The target is a cupin type-2 domain-containing protein.

Target sequence: MAVMQKVSIEALARQQLERATASGRNAADTVVGGHERVLRQTVIGMLAGAELGEHENPGEASVYVLKGSVRLVAGDEEWDARTGDLLRIPDVRHSLVALADSAVLLTVAKRP

Starting nanobody (VHH), numbered sequentially rather than by an antibody scheme: EVQLVESGGGLVQAGGSLRLSCVASGITSPPKAQAWYRQPPGNERDWVATILKNYTADADSVKGRFTVSRDNAKNTLYLQMNSLEPEDTATYYCWDTKSRIWGQGTLVTVSS

Structure prediction before any mutation:
Amino acid sequence: MAVMQKVSIEALARQQLERATASGRNAADTVVGGHERVLRQTVIGMLAGAELGEHENPGEASVYVLKGSVRLVAGDEEWDARTGDLLRIPDVRHSLVALADSAVLLTVAKRP
Amino acid sequence: EVQLVESGGGLVQAGGSLRLSCVASGITSPPKAQAWYRQPPGNERDWVATILKNYTADADSVKGRFTVSRDNAKNTLYLQMNSLEPEDTATYYCWDTKSRIWGQGTLVTVSS
């Protein structure tokens, strides 16, 4: 049973970026969600040049940039976003690339 | 086995220039994105610059002074550093998510 608690997204952003630096890999912590839940929110730390892979989302998604800057690539289209920006994820194959050390909040509303 | 070897560091007077190289060996294809980091003495490793196809970004502290470039045929990443300042003194490392390793780095010392 998960107890409803306040979560510091800023603290998690720093933590995930520290973990990414230590491991050399993206680091993630899902703070809202579960396999039976529709809403999933994950804080992801990414070193500069890191990528979240190309794939279609299982539902509606957005990326909020907590720190740094990222590029969303879908086909021939690309969008850059920096701290404080929100990207709505298109319903097509895409990838996300960190342009600097970055932390993002990925929100997914999974389709049944 | 993938290896990243940084070179080109040394002692330089303030206002001077250096060009750093990072040679990757053991890779099967060029990475999508590559980055330079630096670690000043006694401090954490900081992001410096990122290069992707048709895009570069650099940290505010080096903007206008450093230029990142690469030659994919030689598997080599470059950092041209101009107008060097004593605060640029650090060990410089190259990084990409495909290799997920750090080299030994190359030391840059900028004297006043």
């Amino acid at each position: 049973m998960a107890v409803m608690q306040k979560v510091s997204i800023e603290a998690l952003a720093r933590q995930q970026l520290e973990r990414a630096t230590a491991s050399g890999r993206n680091a993630a912590d899902t703070v809202v969600g579960g396999h039976e839940r529709v809403l999933r929110q994950t804080v992801i730390g990414m070193l500069a040049g890191a990528e979240l892979g190309e794939h279609e989302n299982p539902g509606e998604a957005s990326v909020y940039v907590l720190k740094g800057s990222v590029r969303l690539v879908a086909g021939d289209e690309e969008w850059d976003a920096r701290t404080g920006d929100l990207l709505r994820i298109p319903d097509v194959r895409h990838s996300l690339v960190a342009l600097a050390d970055s932390a993002v909040l990925l929100t997914v509303a999974k389709r049944p | 086995e993938v290896q990243l070897v940084e070179s080109g560091g040394g002692l330089v007077q303030a206002g001077g220039s250096l060009r750093l190289s990072c040679v990757a060996s053991g890779i099967t294809s060029p990475p999508k994105a590559q980055a330079w980091y630096r670690q000043p003495p006694g401090n954490e490793r900081d992001w410096v610059a990122t290069i992707l196809k048709n895009y570069t970004a650099d940290a505010d502290s080096v903007k206008g002074r450093f230029t990142v470039s690469r030659d994919n045929a030689k598997n080599t990443l470059y950092l041209q550093m101009n107008s060097l300042e004593p605060e640029d003194t650090a060990t410089y490392y190259c990084w990409d998510t495909k290799s997920r390793i750090w080299g030994q780095g190359t030391l840059v010392t900028v004297s006043s």

All structures and outcomes here are computed predictions, not laboratory measurements.

In the first trial, the predicted effect of Y55W on binding is detrimental. The binder's Y55, in CDR2, rests against target R71 and L99. With tryptophan the complex cannot be modelled reliably, so the new contacts are unknown, but the larger double ring may fit poorly here. The starting design remains the current lead.

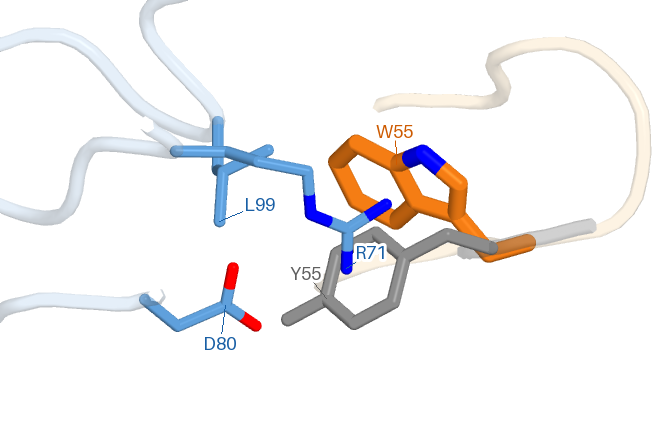
Y55W beside target R71, D80 and L99, with the old side chain gray, the new one orange and target residues blue. The close-ups each come from a single predicted structure, whose polar contacts are dashed; the description keeps to bonds found in a majority of the models.

If the binder takes on T97K, its engagement with the target will likely be severely impaired. T97, in CDR3, lies against target G49 and A50, and the lysine variant yields no trustworthy structure. Glycine and alanine let a partner come close, which may leave little room for a long, charged side chain.

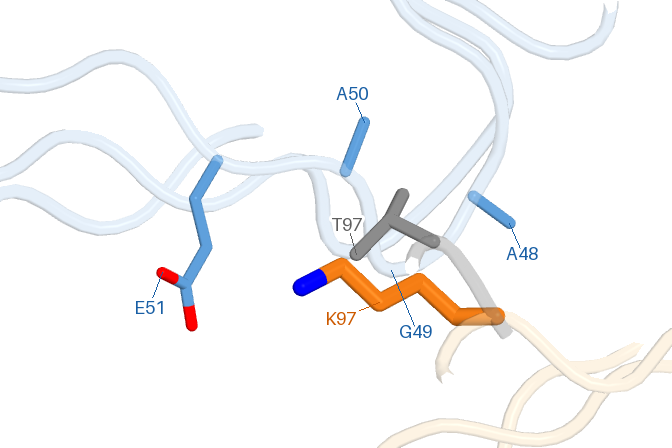
T97K with target A48, G49, A50 and E51.

Judged against the current lead, the R100T variant's predicted hold is far looser. The binder's R100, in CDR3, touches target R25 despite their shared positive charge. Threonine removes that repulsion, yet no dependable binding mode emerges, perhaps because it is too short to keep the contact.

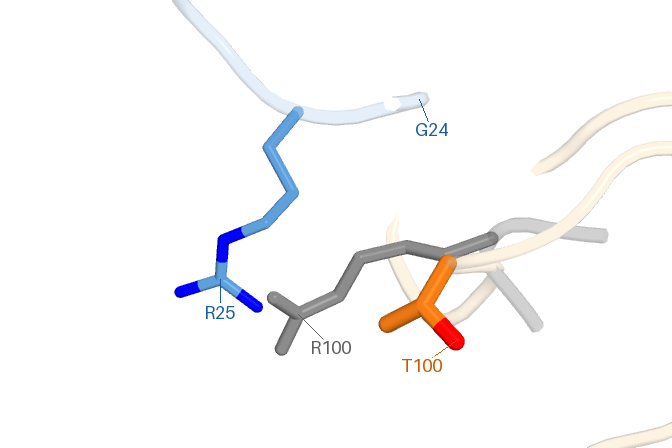
R100T with target G24 and R25.

With A33L, predicted binding goes down. The binder's A33, in CDR1, sits on target G49. The leucine variant's placement is uncertain, though a branched, nonpolar side chain may be awkward so near the target's backbone.

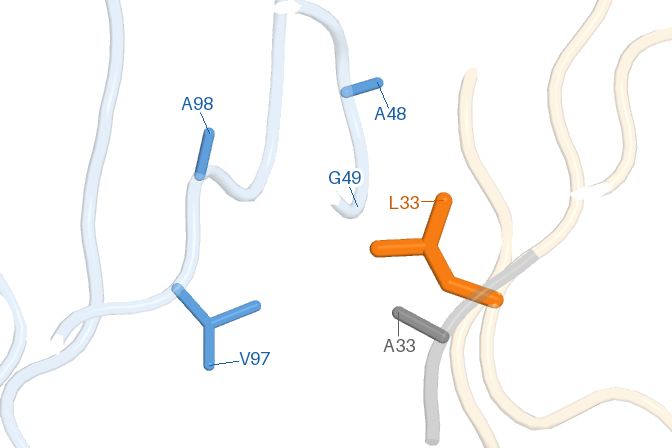
A33L with target A48, G49, V97 and A98.

The computed effect of A57H is favorable. In CDR2, alanine only grazes target L99, whereas histidine lies against both L99 and S69. Filling that space plausibly outweighs a lost contact between the binder's framework Y37 and target A48. This variant becomes the current lead.

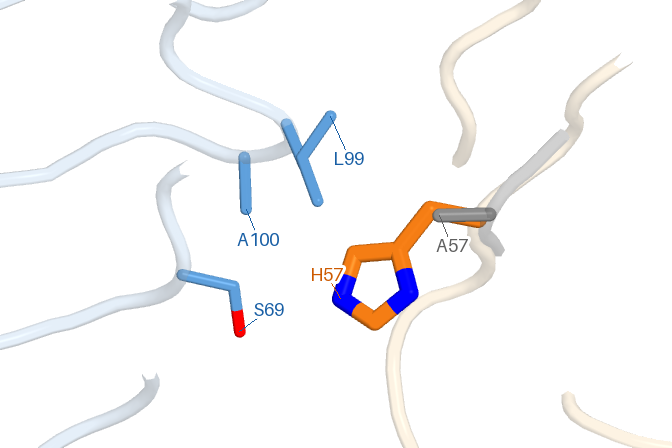
A57H with target S69, L99 and A100.

If the binder takes on Y55F, its engagement will likely be preserved. Phenylalanine meets target R71 and L99 just as tyrosine does, suggesting that the hydroxyl adds little. Without a clear gain, the mutation is not kept.

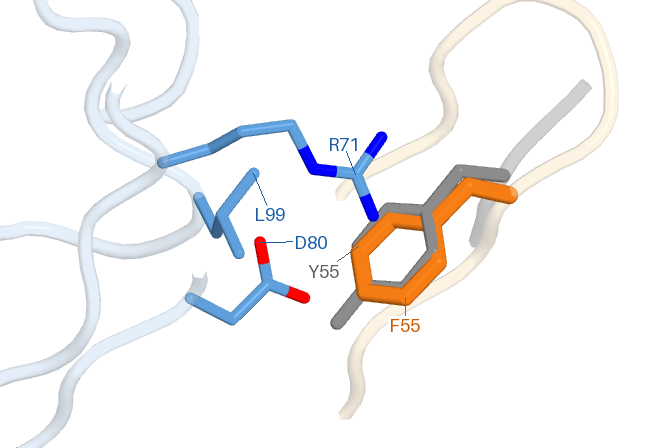
Y55F with target R71, D80 and L99.

Against the current lead, T97R has a looser predicted hold. Threonine now touches only target G49, and arginine adds A50, but the salt bridge from binder K32 to target E51 disappears. Together with the lysine result, this suggests that long, positive side chains disturb their surroundings here.

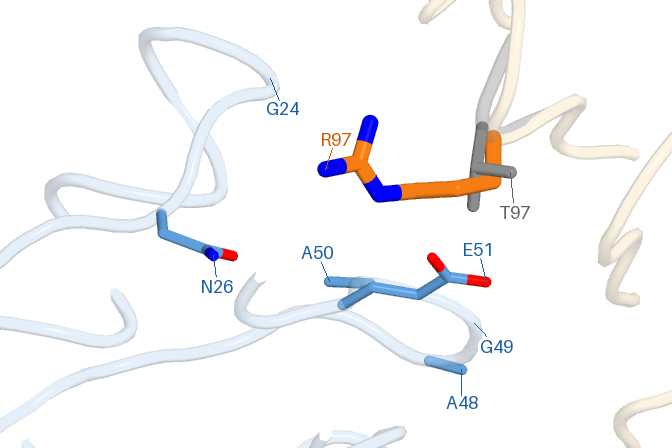
T97R with target G24, N26, A48, G49, A50 and E51.

With H57R, predicted binding drops sharply. Histidine's compact ring lies on target S69 and L99, while the arginine variant cannot be positioned with confidence. A flexible, charged chain may be a poor substitute for a ring on this leucine.

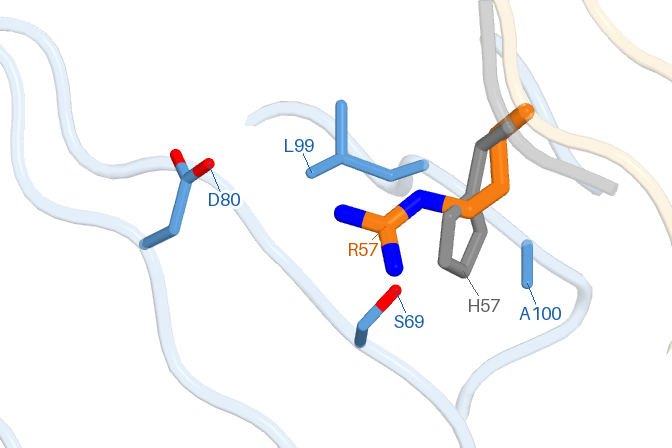
H57R with target S69, D80, L99 and A100.

The modelled effect of T97A is favorable. Alanine keeps threonine's contact with target G49. Elsewhere, the binder's Y37 regains its contact with target A48, and its W95 hydrogen-bonds to the A48 backbone. The smaller side chain probably lets these neighbors settle closer. T97A joins A57H in the current lead.

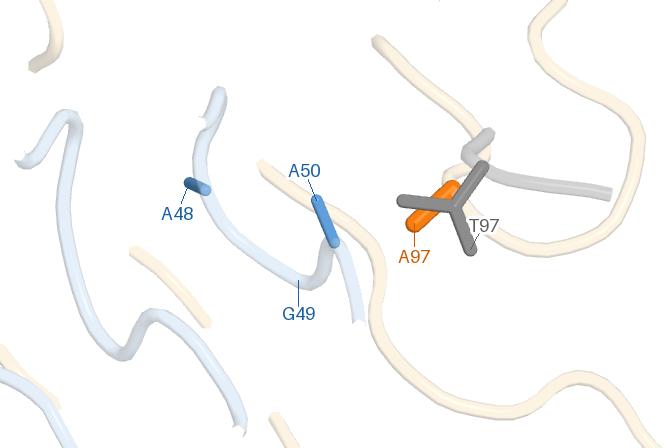
T97A with target A48, G49 and A50.

When Y55F is tried on this new background, engagement is expected to be preserved. Tyrosine here touches only target L99, and phenylalanine also reaches R71. That extra contact brings no evident benefit, so tyrosine stays.

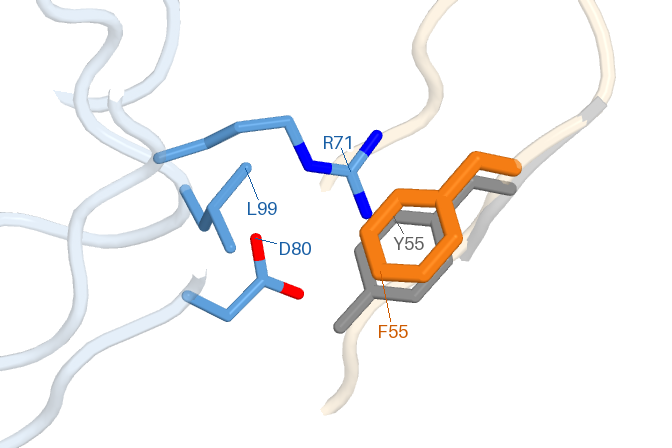
Y55F with target R71, D80 and L99.

Judged against the current lead, A33N has a firmer predicted hold. Asparagine keeps alanine's contact with target G49 and adds hydrogen bonds to the G49 backbone and to E51. Its small amide seems to satisfy polar groups that leucine could not. The binder's W47 and L52 also pick up contacts with target A48 and V97, respectively, although its H57 loses a hydrogen bond to target S69. A33N is carried into the current lead.

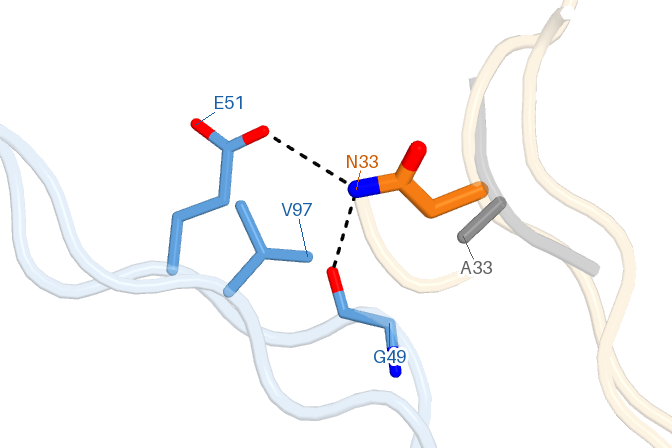
A33N with target G49, E51 and V97.

With N33Y, predicted binding falls steeply. Tyrosine touches target G49, V97 and L99 but gives up both of asparagine's hydrogen bonds. The binder's W47 and L52 lose the contacts they had just gained, while its H57 recovers the contact and hydrogen bond with target S69. The bulky ring probably shifts the fit, a reminder that touching more residues need not help.

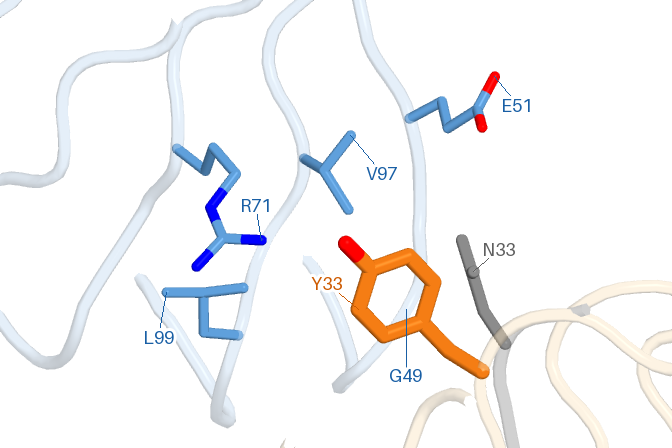
N33Y with target G49, E51, R71, V97 and L99.

The predicted effect of Y55L is neutral. Leucine covers target R71 and L99 as tyrosine does, and the binder's H57 gains a contact with target S69. Moderate nonpolar bulk appears sufficient at position 55, with no need for an aromatic ring. The current lead is unchanged.

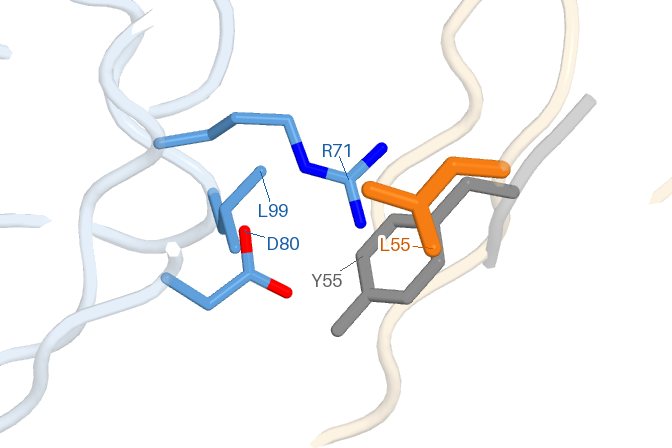
Y55L with target R71, D80 and L99.

If the binder takes on R100H, its engagement will likely be preserved. Arginine lies against target G24 and R25. Histidine still touches R25, hydrogen-bonds to the G24 backbone and, being mostly uncharged, avoids the repulsion. These apparent advantages yield no net gain, so arginine stays.

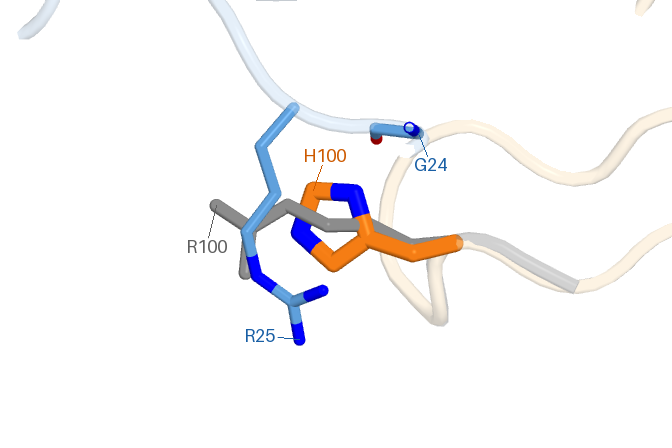
R100H with target G24 and R25.

Compared with the current lead, the H57Y variant's modelled hold is neither firmer nor looser. Both rings rest on target L99, so size alone is unlikely to explain the arginine result at this position. Histidine is retained.

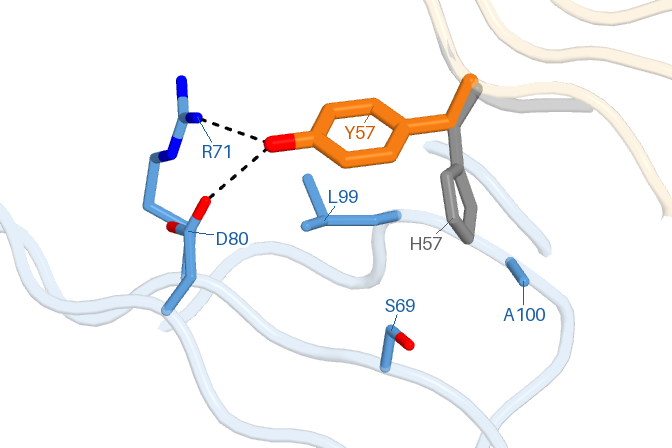
H57Y with target S69, R71, D80, L99 and A100.

With R100W, predicted binding goes down. Tryptophan touches target G24 and R25, as arginine does, and carries no charge, so the contacts do not explain the decline. Considering threonine and histidine too, this loop may prefer a polar side chain with some reach.

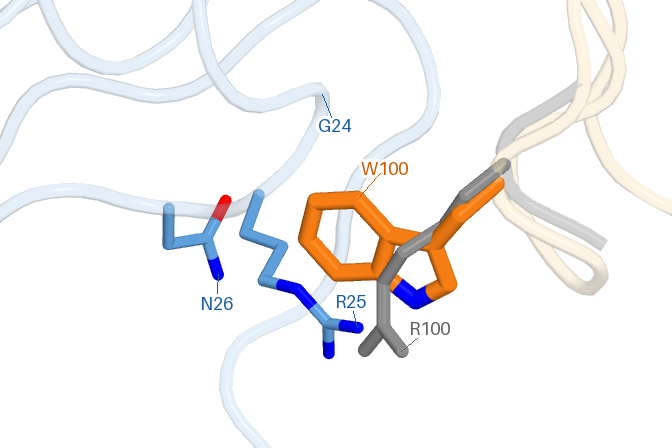
R100W with target G24, R25 and N26.

The computed effect of L52I is neutral. The binder's L52, in CDR2, sits against target V97 and L99, whereas isoleucine only brushes V97, A98 and L99. Close packing here seems not to be critical, and leucine is kept.

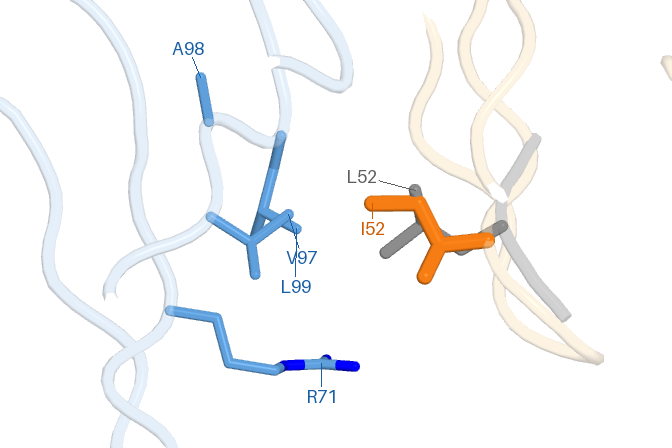
L52I with target R71, V97, A98 and L99.

The best design overall is A33N+A57H+T97A. It has a confidently modelled interface and is predicted to bind far better than the starting nanobody.

Final sequence: EVQLVESGGGLVQAGGSLRLSCVASGITSPPKNQAWYRQPPGNERDWVATILKNYTHDADSVKGRFTVSRDNAKNTLYLQMNSLEPEDTATYYCWDAKSRIWGQGTLVTVSS

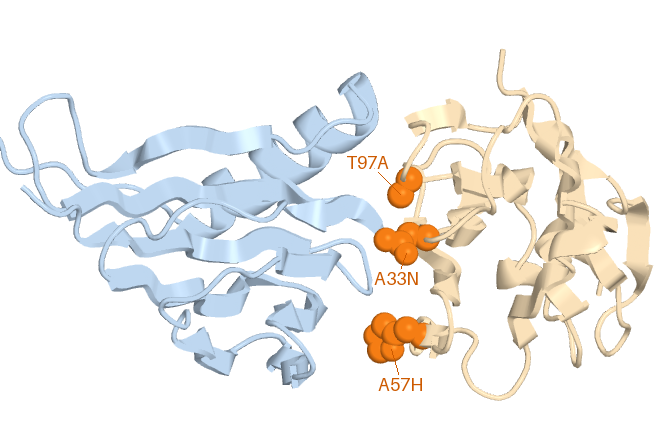
The final complex, with the target pale blue, the binder pale orange and the side chains that differ from the start as orange spheres.

The predictions favor a binder that fits closely along target L47 to E51 and covers L99. The binder's Y37 and W95 hydrogen-bond to the backbone of target A48, and Y37 also bonds to target D101. Binder W47 lies on target A48 and A100, while binder T50 hydrogen-bonds to the backbone of target L99. These four binder positions were never varied, so their importance is inferred from contacts alone.

Facing target G49, the predictions favor small side chains: alanine at binder position 97, and asparagine at 33, where it can bond to the G49 backbone and to E51. Around target L99, they favor a histidine or tyrosine ring at binder position 57, tyrosine, phenylalanine or leucine at 55, and leucine or isoleucine at 52. Against target G24 and R25, arginine and histidine serve about equally well at binder position 100.

The binder residues to avoid, by these predictions, are leucine or tyrosine at 33, tryptophan at 55, arginine at 57, lysine or arginine at 97, and threonine or tryptophan at 100.